# Side-chain swaps in a minibinder against GemA

A tyrosine on one helix of the regulatory protein GemA, from Bacteroidales, offers a binder both an aromatic ring to rest against and a hydroxyl for hydrogen bonding. Around it lie aliphatic side chains and a second tyrosine, bordered by aspartates. The starting design, a 64-residue minibinder, lays its first helix across this site.

Target sequence: MMEQKTKKPISKSLIKRLHIIYSAQGIDDEQKRAILLDLTDGRTNTTKELTYSEAMYLCGYLNGAKKENQDLTITEREIRRRRSAVLKRVQRIGIDTTDWGAVNAFCLDTRIAGKKFRELDGEELLLLIPKLESILKKKEDGGY

Starting binder sequence: NSSEETQALVIRFMILQKFRRLFRRAGVGKEESERIIAKIEKRPKEMSLEELKELLKILDEMLQ

Predicted starting complex, target first:
Amino acid sequence: MMEQKTKKPISKSLIKRLHIIYSAQGIDDEQKRAILLDLTDGRTNTTKELTYSEAMYLCGYLNGAKKENQDLTITEREIRRRRSAVLKRVQRIGIDTTDWGAVNAFCLDTRIAGKKFRELDGEELLLLIPKLESILKKKEDGGY
Amino acid sequence: NSSEETQALVIRFMILQKFRRLFRRAGVGKEESERIIAKIEKRPKEMSLEELKELLKILDEMLQ
């Protein structure tokens, strides 16, 4: 569960959206209160007292509207970690990672990724890591 | 059908939050915790409602 020191209040429209979702999913008041207490680690059982981030997370989970971003903040941190891991290996291969043109040109090669570094999603970044490890291993003469 | 589906949806949500709390208490790193949570979340229909209720009870007892 995400606990943020944000002061962004939940909007009236988001409160209304959550209540529509509760009704559509058949979530009764007891279930709603339990979800909210669990989401907020005991802080509140009331929708209007959620932070914006908590409300967006809950909306995503209950709707299933975005398949893998129910924990949007967590997803962003994971993507950031994967980007760092990729760049570290690109640097070990010999590319100047302070030069975004060089990084993007390397990634555009279809044997590498076929798109610019900044266009890679989280799954593509994850899959690229073993490819880069293979390239690092094969830098020896003889192709191995 | 819909009532059981709703119960499962609610219980799976609570299970995810309780795992996060358990991992935090156990000192599991944030990155490792979220990796494990993602795998648990990808298996939402492998457990019956009764199994989900039992898991929730176990997690509650561990968090007491």

All structures and changes in binding described here are computational predictions, not experimental observations. Each variant is made from the best design so far, the incumbent, and compared with it.

## The first helix beside target Asp38

Swapping binder Lys18 to Glu is predicted to be damaging. The lysine forms a salt bridge with target Asp38, whereas the glutamate variant cannot be placed reliably on the target. Repulsion between the carboxylates is a likely cause, and Lys18 stays.

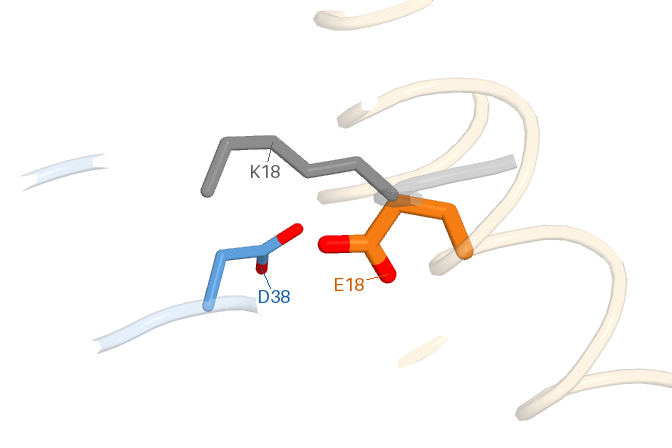
Binder Lys18 to Glu beside target Asp38, with the old side chain gray, the new one orange and the target blue. Each close-up shows one of several predicted models, with close polar atoms joined by dashes; the text follows the consensus of the predictions, so the two can differ.

Binder Gln17 to Ile is predicted to be tolerated, without improving on the incumbent. Glutamine lies against target Asp38 and hydrogen-bonds to Tyr57. Isoleucine gives up that bond but touches both residues and target Leu39, perhaps an even trade. The swap is not kept.

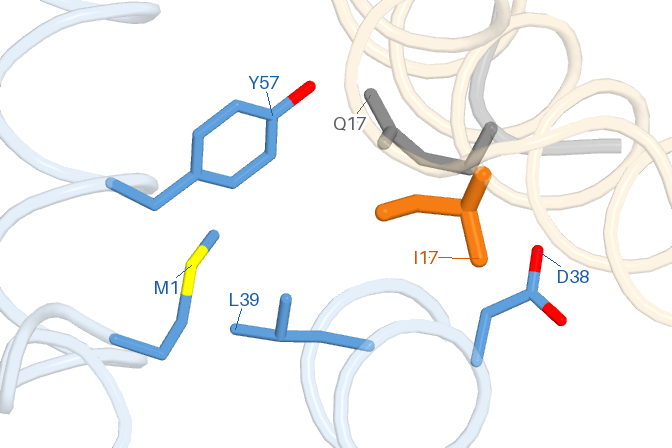
Binder Gln17 to Ile, with target Asp38, Leu39 and Tyr57.

Changing binder Gln17 to Met is expected to enhance affinity. Methionine also replaces the hydrogen bond with packing against target Asp38, Leu39 and Tyr57, while binder Glu41 gains contact with target Tyr61. Since isoleucine reaches the same partners, the advantage may lie in how a longer, unbranched chain fits among them. Met17 is carried forward.

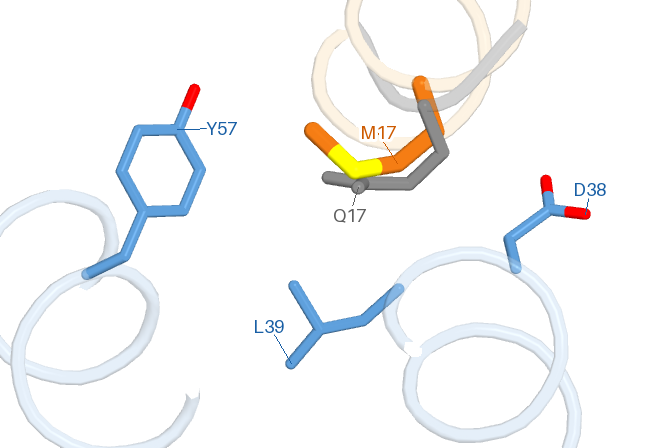
Binder Gln17 to Met near target Asp38, Leu39 and Tyr57, with the old binder superposed on the new pose.

## The rim of the interface

In the binder's second helix, Lys30 to Glu is expected to leave affinity about the same. The lysine has no stable partner, and the glutamate only grazes target Met2. The binder shifts and its Arg20 gains a hydrogen bond to the backbone of target Leu39, but the incumbent stands.

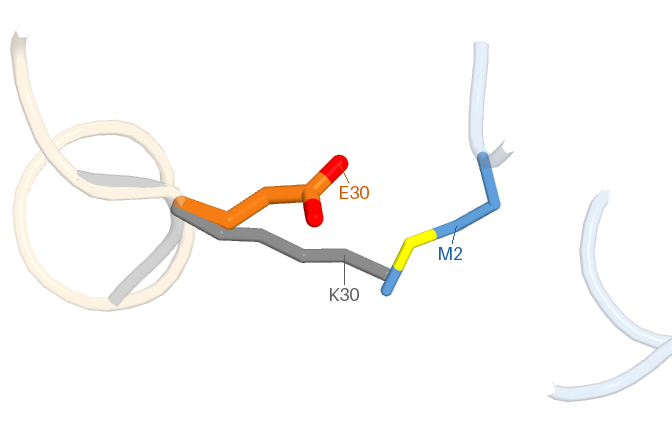
Binder Lys30 to Glu near target Met2, with the old binder superposed on the new pose.

Glu5 to Arg, early in the binder's first helix, is predicted to be neutral. Glutamate makes no lasting contact, and arginine merely brushes target Gln25, Asn69 and Leu72, apparently too lightly to matter. The swap is set aside.

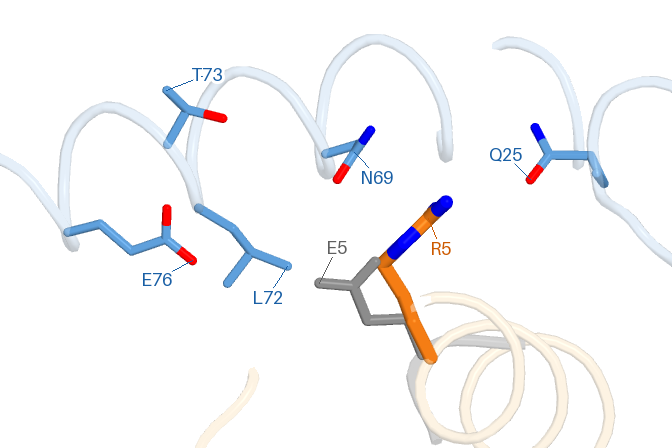
Binder Glu5 to Arg, with target Gln25, Asn69, Leu72, Thr73 and Glu76.

The variant with binder Arg12 to His is expected to have reduced affinity. Arginine scarcely reaches target Tyr61, while histidine rests against it and forms a hydrogen bond. These added contacts do not explain the loss, although an accompanying shift of the binder may contribute. Arg12 remains.

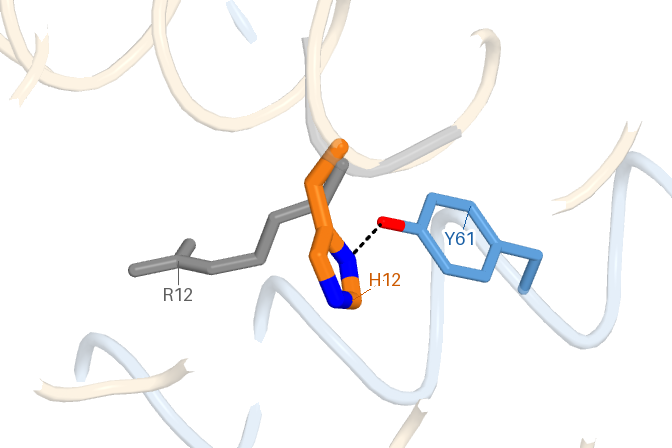
Binder Arg12 to His beside target Tyr61.

Glu46 to Gln, in the binder's second helix, is predicted to be tolerated. Neither side chain engages the target steadily. The pose moves and binder Ser2 gains a hydrogen bond to target Gln31, without displacing the incumbent.

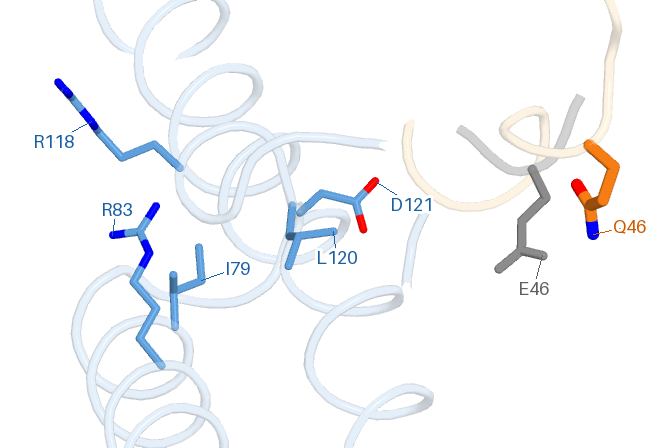
Binder Glu46 to Gln, with target Ile79, Arg83, Arg118, Leu120 and Asp121.

## The hydrophobic centre and its flanks

Binder Val10 to Ser is predicted to be severely damaging. This first-helix valine sits against target Gln31 and Ile35, and with serine no dependable pose emerges. A small hydroxyl-bearing side chain probably covers the nonpolar surface poorly. Val10 is retained.

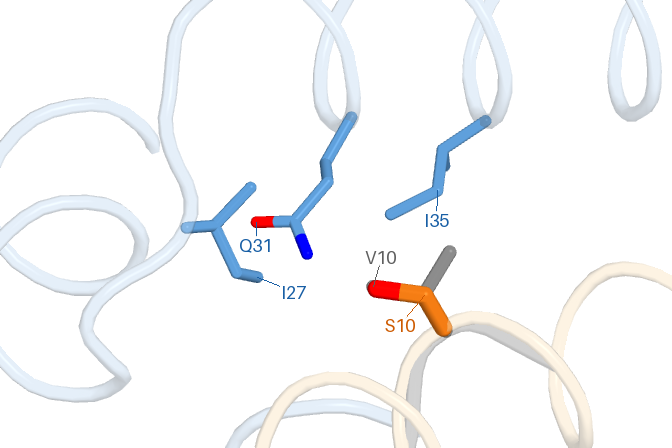
Binder Val10 to Ser near target Ile27, Gln31 and Ile35, with the variant superposed on the earlier pose.

Little change in affinity is expected from binder Arg12 to Val. Valine turns a glancing contact with target Tyr61 into packing, and binder Ser2 gains a hydrogen bond to target Gln31. As with histidine, closer contact with the tyrosine from this position brings no predicted benefit, and the swap is dropped.

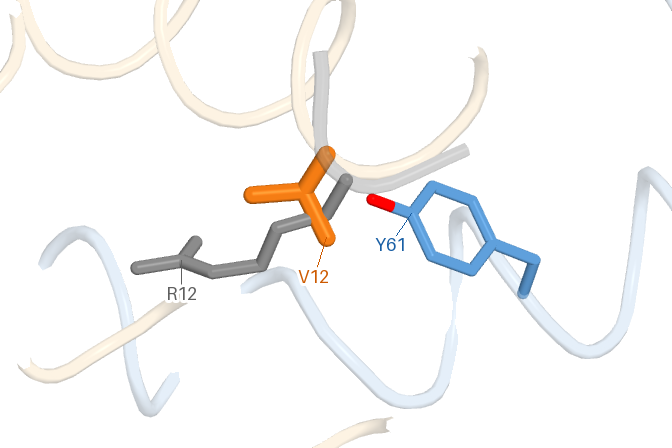
Binder Arg12 to Val beside target Tyr61.

Together, binder Phe13 to Leu, Glu34 to Lys and Lys45 to Tyr are expected to reduce affinity. From the middle of the first helix, Phe13 contacts target Ile35, Leu39, Tyr57, Leu58 and Tyr61, and its backbone hydrogen-bonds to Tyr61. Leucine keeps only the packing with Ile35 and Tyr61. In the second helix, position 34 loses a faint contact with target Tyr57, and position 45 exchanges a light touch on target Glu68 for packing against Leu72.

The binder also shifts, and its Leu9, Met14 and Met17 lose contact with target Gln25, Asp38 and Tyr57, respectively. Removal of the aromatic ring is a plausible cause, but this variant does not isolate it. None of the swaps is kept.

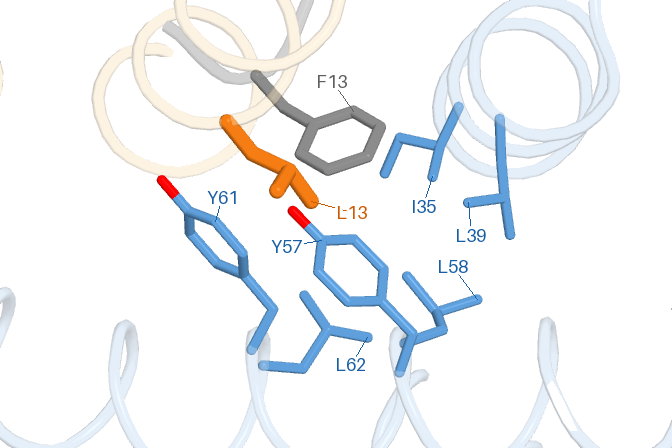
Binder Phe13 to Leu among target Ile35, Leu39, Tyr57, Leu58, Tyr61 and Leu62.

Combining Glu5 to Ser, Thr6 to Trp and Arg21 to Asp in the binder's first helix is predicted to be highly damaging. In the incumbent, Glu5 has no steady partner, Thr6 hydrogen-bonds to the backbone of target Gln25 and lies against the Gly26–Ile27 loop, and binder Arg21 forms salt bridges with target Asp38 and Asp41. The variant has no trustworthy pose and is discarded. Tryptophan may crowd the loop and aspartate may repel the acidic patch, but their effects cannot be separated.

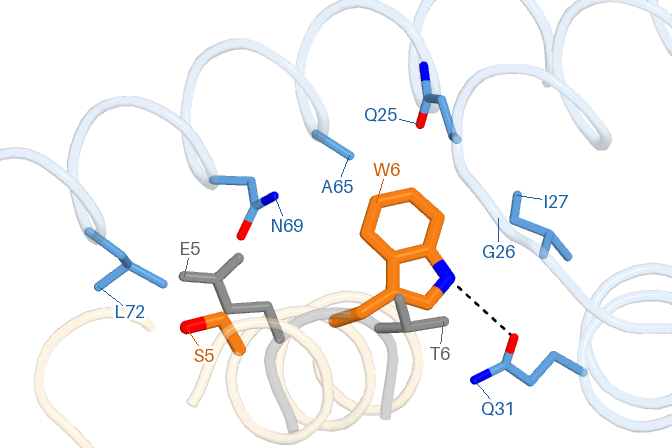
Binder Thr6 to Trp and Glu5 to Ser, with target residues including Gln25, Gly26, Ile27 and Gln31.

The first-helix pair Ser3 to Ala and Met14 to Arg is predicted to be advantageous. Binder position 3 has no steady contact either way. Met14 touches target Asp38, and arginine adds a salt bridge to it while reaching target Ala34. As the binder moves, its Arg20 bonds to the backbone of target Leu39 and its Arg21 loses the bridge to Asp38. The new charge pairing is the likelier source of the gain, though it is not tested alone. Both swaps enter the incumbent.

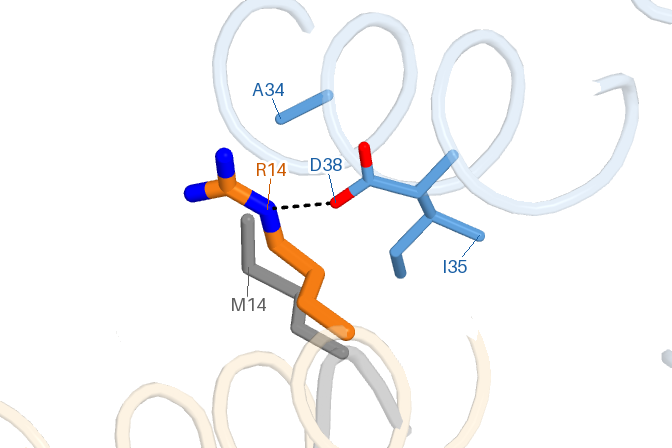
Binder Met14 to Arg, with target Ala34, Ile35 and Asp38.

On this new background, binder Val10 to Ser is expected to reduce affinity. Valine here contacts target Ile27, Gln31 and Ile35, while serine retains only Ile35 in a shifted pose. The penalty is milder than before but again suggests a need for nonpolar bulk, and valine stays.

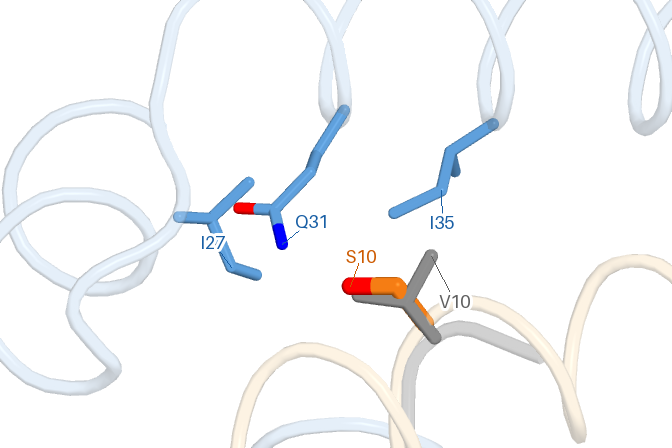
Binder Val10 to Ser, with target Ile27, Gln31 and Ile35.

Swapping binder Phe13 to Met is expected to reduce affinity sharply. Methionine touches target Ile35, Tyr61 and Leu62 but gives up Leu39, Tyr57 and Leu58. The pose changes, and the backbone hydrogen bonds from binder positions 9 and 13 to target Tyr61 disappear. A flexible hydrophobic chain seems unable to replace the broad ring that spans this patch, and Phe13 is kept.

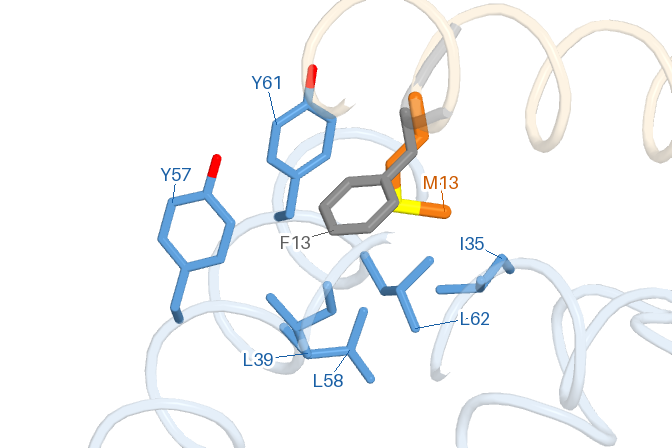
Binder Phe13 to Met among target Ile35, Leu39, Tyr57, Leu58, Tyr61 and Leu62.

A variant carrying binder Asn1 to Leu, Phe13 to Glu and Arg21 to His is predicted to be strongly damaging. Beforehand, the terminal Asn1 hydrogen-bonds to target Gln25, Phe13 fills the hydrophobic centre, and Arg21 just reaches target Asp41. Afterwards, the binder's placement is uncertain. Burying a carboxylate among nonpolar residues should be costly, although the other swaps may contribute. The incumbent is unchanged.

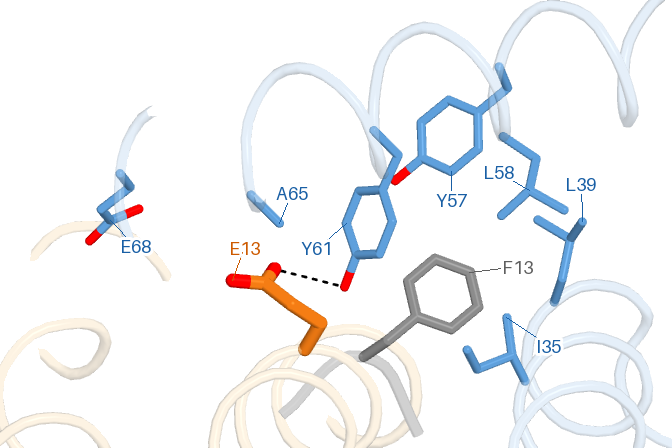
Binder Phe13 to Glu, with target residues including Ile35, Leu39, Tyr57, Leu58 and Tyr61.

## Outer contacts of the first and second helices

Binder Glu5 to Arg and Ile11 to Leu in the first helix, with Ala38 to Pro in the second, are expected to enhance affinity. None of these positions contacts the target steadily, before or after. The binder nevertheless resettles: its Leu16 meets target Glu123, and its Arg20 and Arg24 form salt bridges with target Asp41 and Glu78, respectively. The effect appears indirect, perhaps through altered helix geometry, and cannot be assigned to one swap. All three are carried forward.

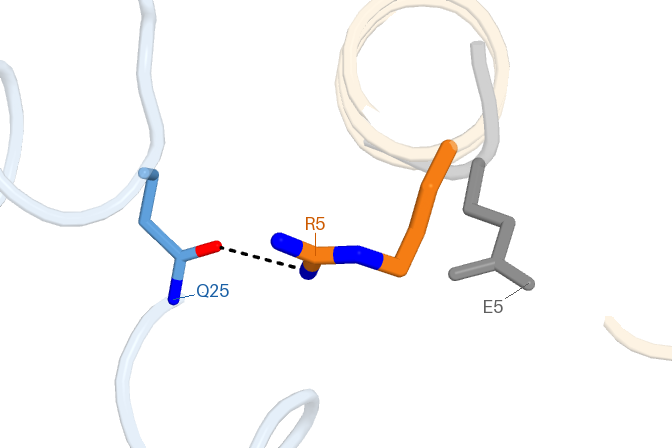
Binder Glu5 to Arg near target Gln25, with the old binder superposed on the new pose.

Binder Arg20 to Lys, in the first helix, is predicted to be damaging. Arginine hydrogen-bonds to the backbone of target Leu39, pairs with Asp41 and lies against Glu78 and Leu126. Lysine keeps only the Glu78 contact, although binder Arg21 picks up a bridge to target Asp41. Because charge is conserved, the reach and hydrogen-bonding geometry of the guanidinium group probably matter. Arg20 stays.

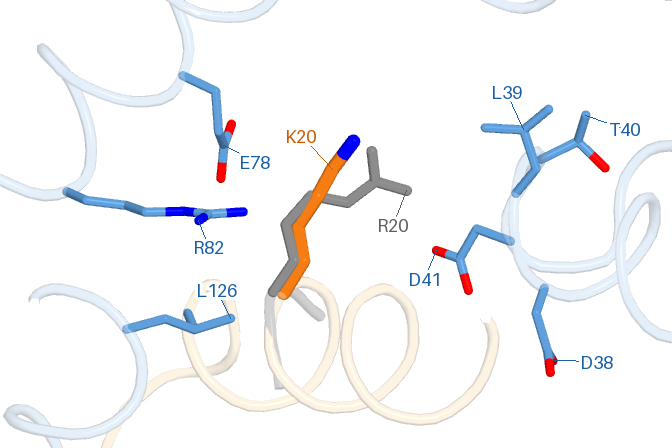
Binder Arg20 to Lys, with target residues including Leu39, Asp41, Glu78 and Leu126.

With Arg5 to Lys and Leu16 to Arg in the binder's first helix, affinity is expected to be greatly reduced. Position 5 remains without a steady partner, while position 16 trades contact with target Glu123 for a hydrogen bond to Tyr57. The binder moves, gaining contacts at target Pro130 and Glu133, but its Leu9 loses the backbone bond to target Tyr61 and its Arg20 loses the bonds to target Leu39 and Asp41. Arg16 may draw the helix out of position, though it is not tested alone. Neither swap is adopted.

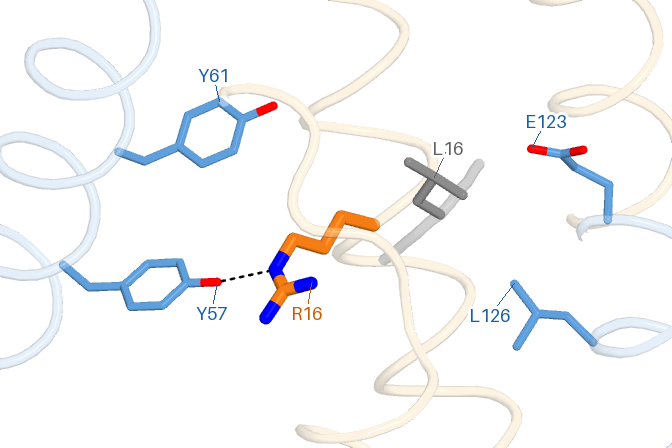
Binder Leu16 to Arg, with target Tyr57, Tyr61, Glu123 and Leu126.

Pro44 to Ala, in the binder's second helix, is predicted to be advantageous. Proline skims target Glu123 and Leu127, whereas alanine has no persistent contact. In the shifted pose, binder Lys45 forms a salt bridge with target Glu68, while binder Val10, Leu16 and Phe19 lose contact with target Ile27, Glu123 and Leu127, respectively. Alanine may allow a more regular helix that presents Lys45 better, though the mixed contact changes leave the cause open. The swap is kept.

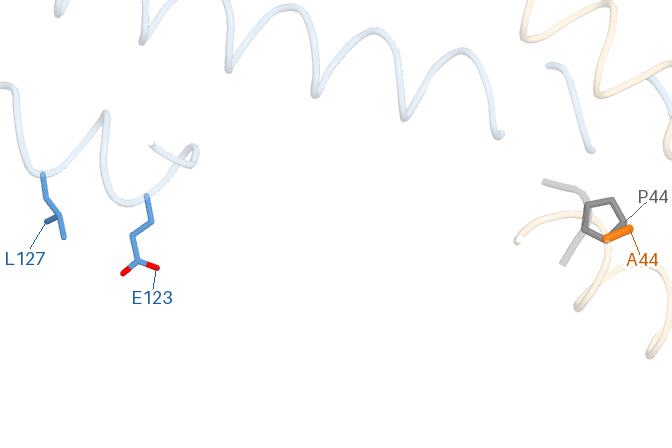
Binder Pro44 to Ala, with target Glu123 and Leu127.

## The interface as a whole

This last incumbent is the best design overall and is predicted to bind far better than the start. It carries Ser3 to Ala, Glu5 to Arg, Ile11 to Leu, Met14 to Arg, Gln17 to Met, Ala38 to Pro and Pro44 to Ala.

Final binder sequence: NSAERTQALVLRFRILMKFRRLFRRAGVGKEESERIIPKIEKRAKEMSLEELKELLKILDEMLQ

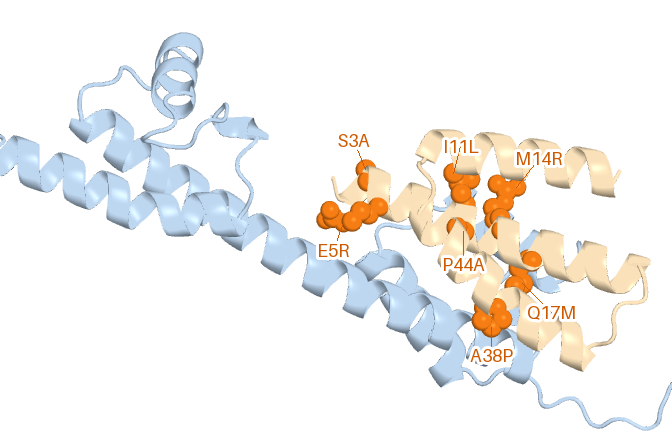
The final complex, with the target pale blue, the binder pale orange and the side chains that differ from the start as orange spheres.

The predictions favor a helix with a nonpolar centre and a basic flank, as in the confidently modelled final interface. Binder position 13 is best served by phenylalanine, which spans target Ile35, Leu39, Tyr57, Leu58 and Tyr61. Around it, binder Leu9 meets target Tyr61, Val10 covers target Ile35, and Met17 reaches target Leu39 and Tyr57. Binder Thr6 supplies a compact hydrogen-bonding group for the backbone of target Gln25.

The target's acidic border favors positive charge: binder Arg14 and Lys18 at target Asp38, binder Arg24 at target Asp41, and arginine over lysine at binder position 20, beside the backbone of target Leu39. Binder Arg5 and Lys45 add outlying salt bridges to target Glu76 and Glu68, respectively.

The predictions disfavor losing the ring at binder position 13, or placing serine at 10, an acid at 18 or histidine at 12. They also argue against new peripheral contacts that come at the expense of the hydrogen bonds to target Tyr61 and Leu39.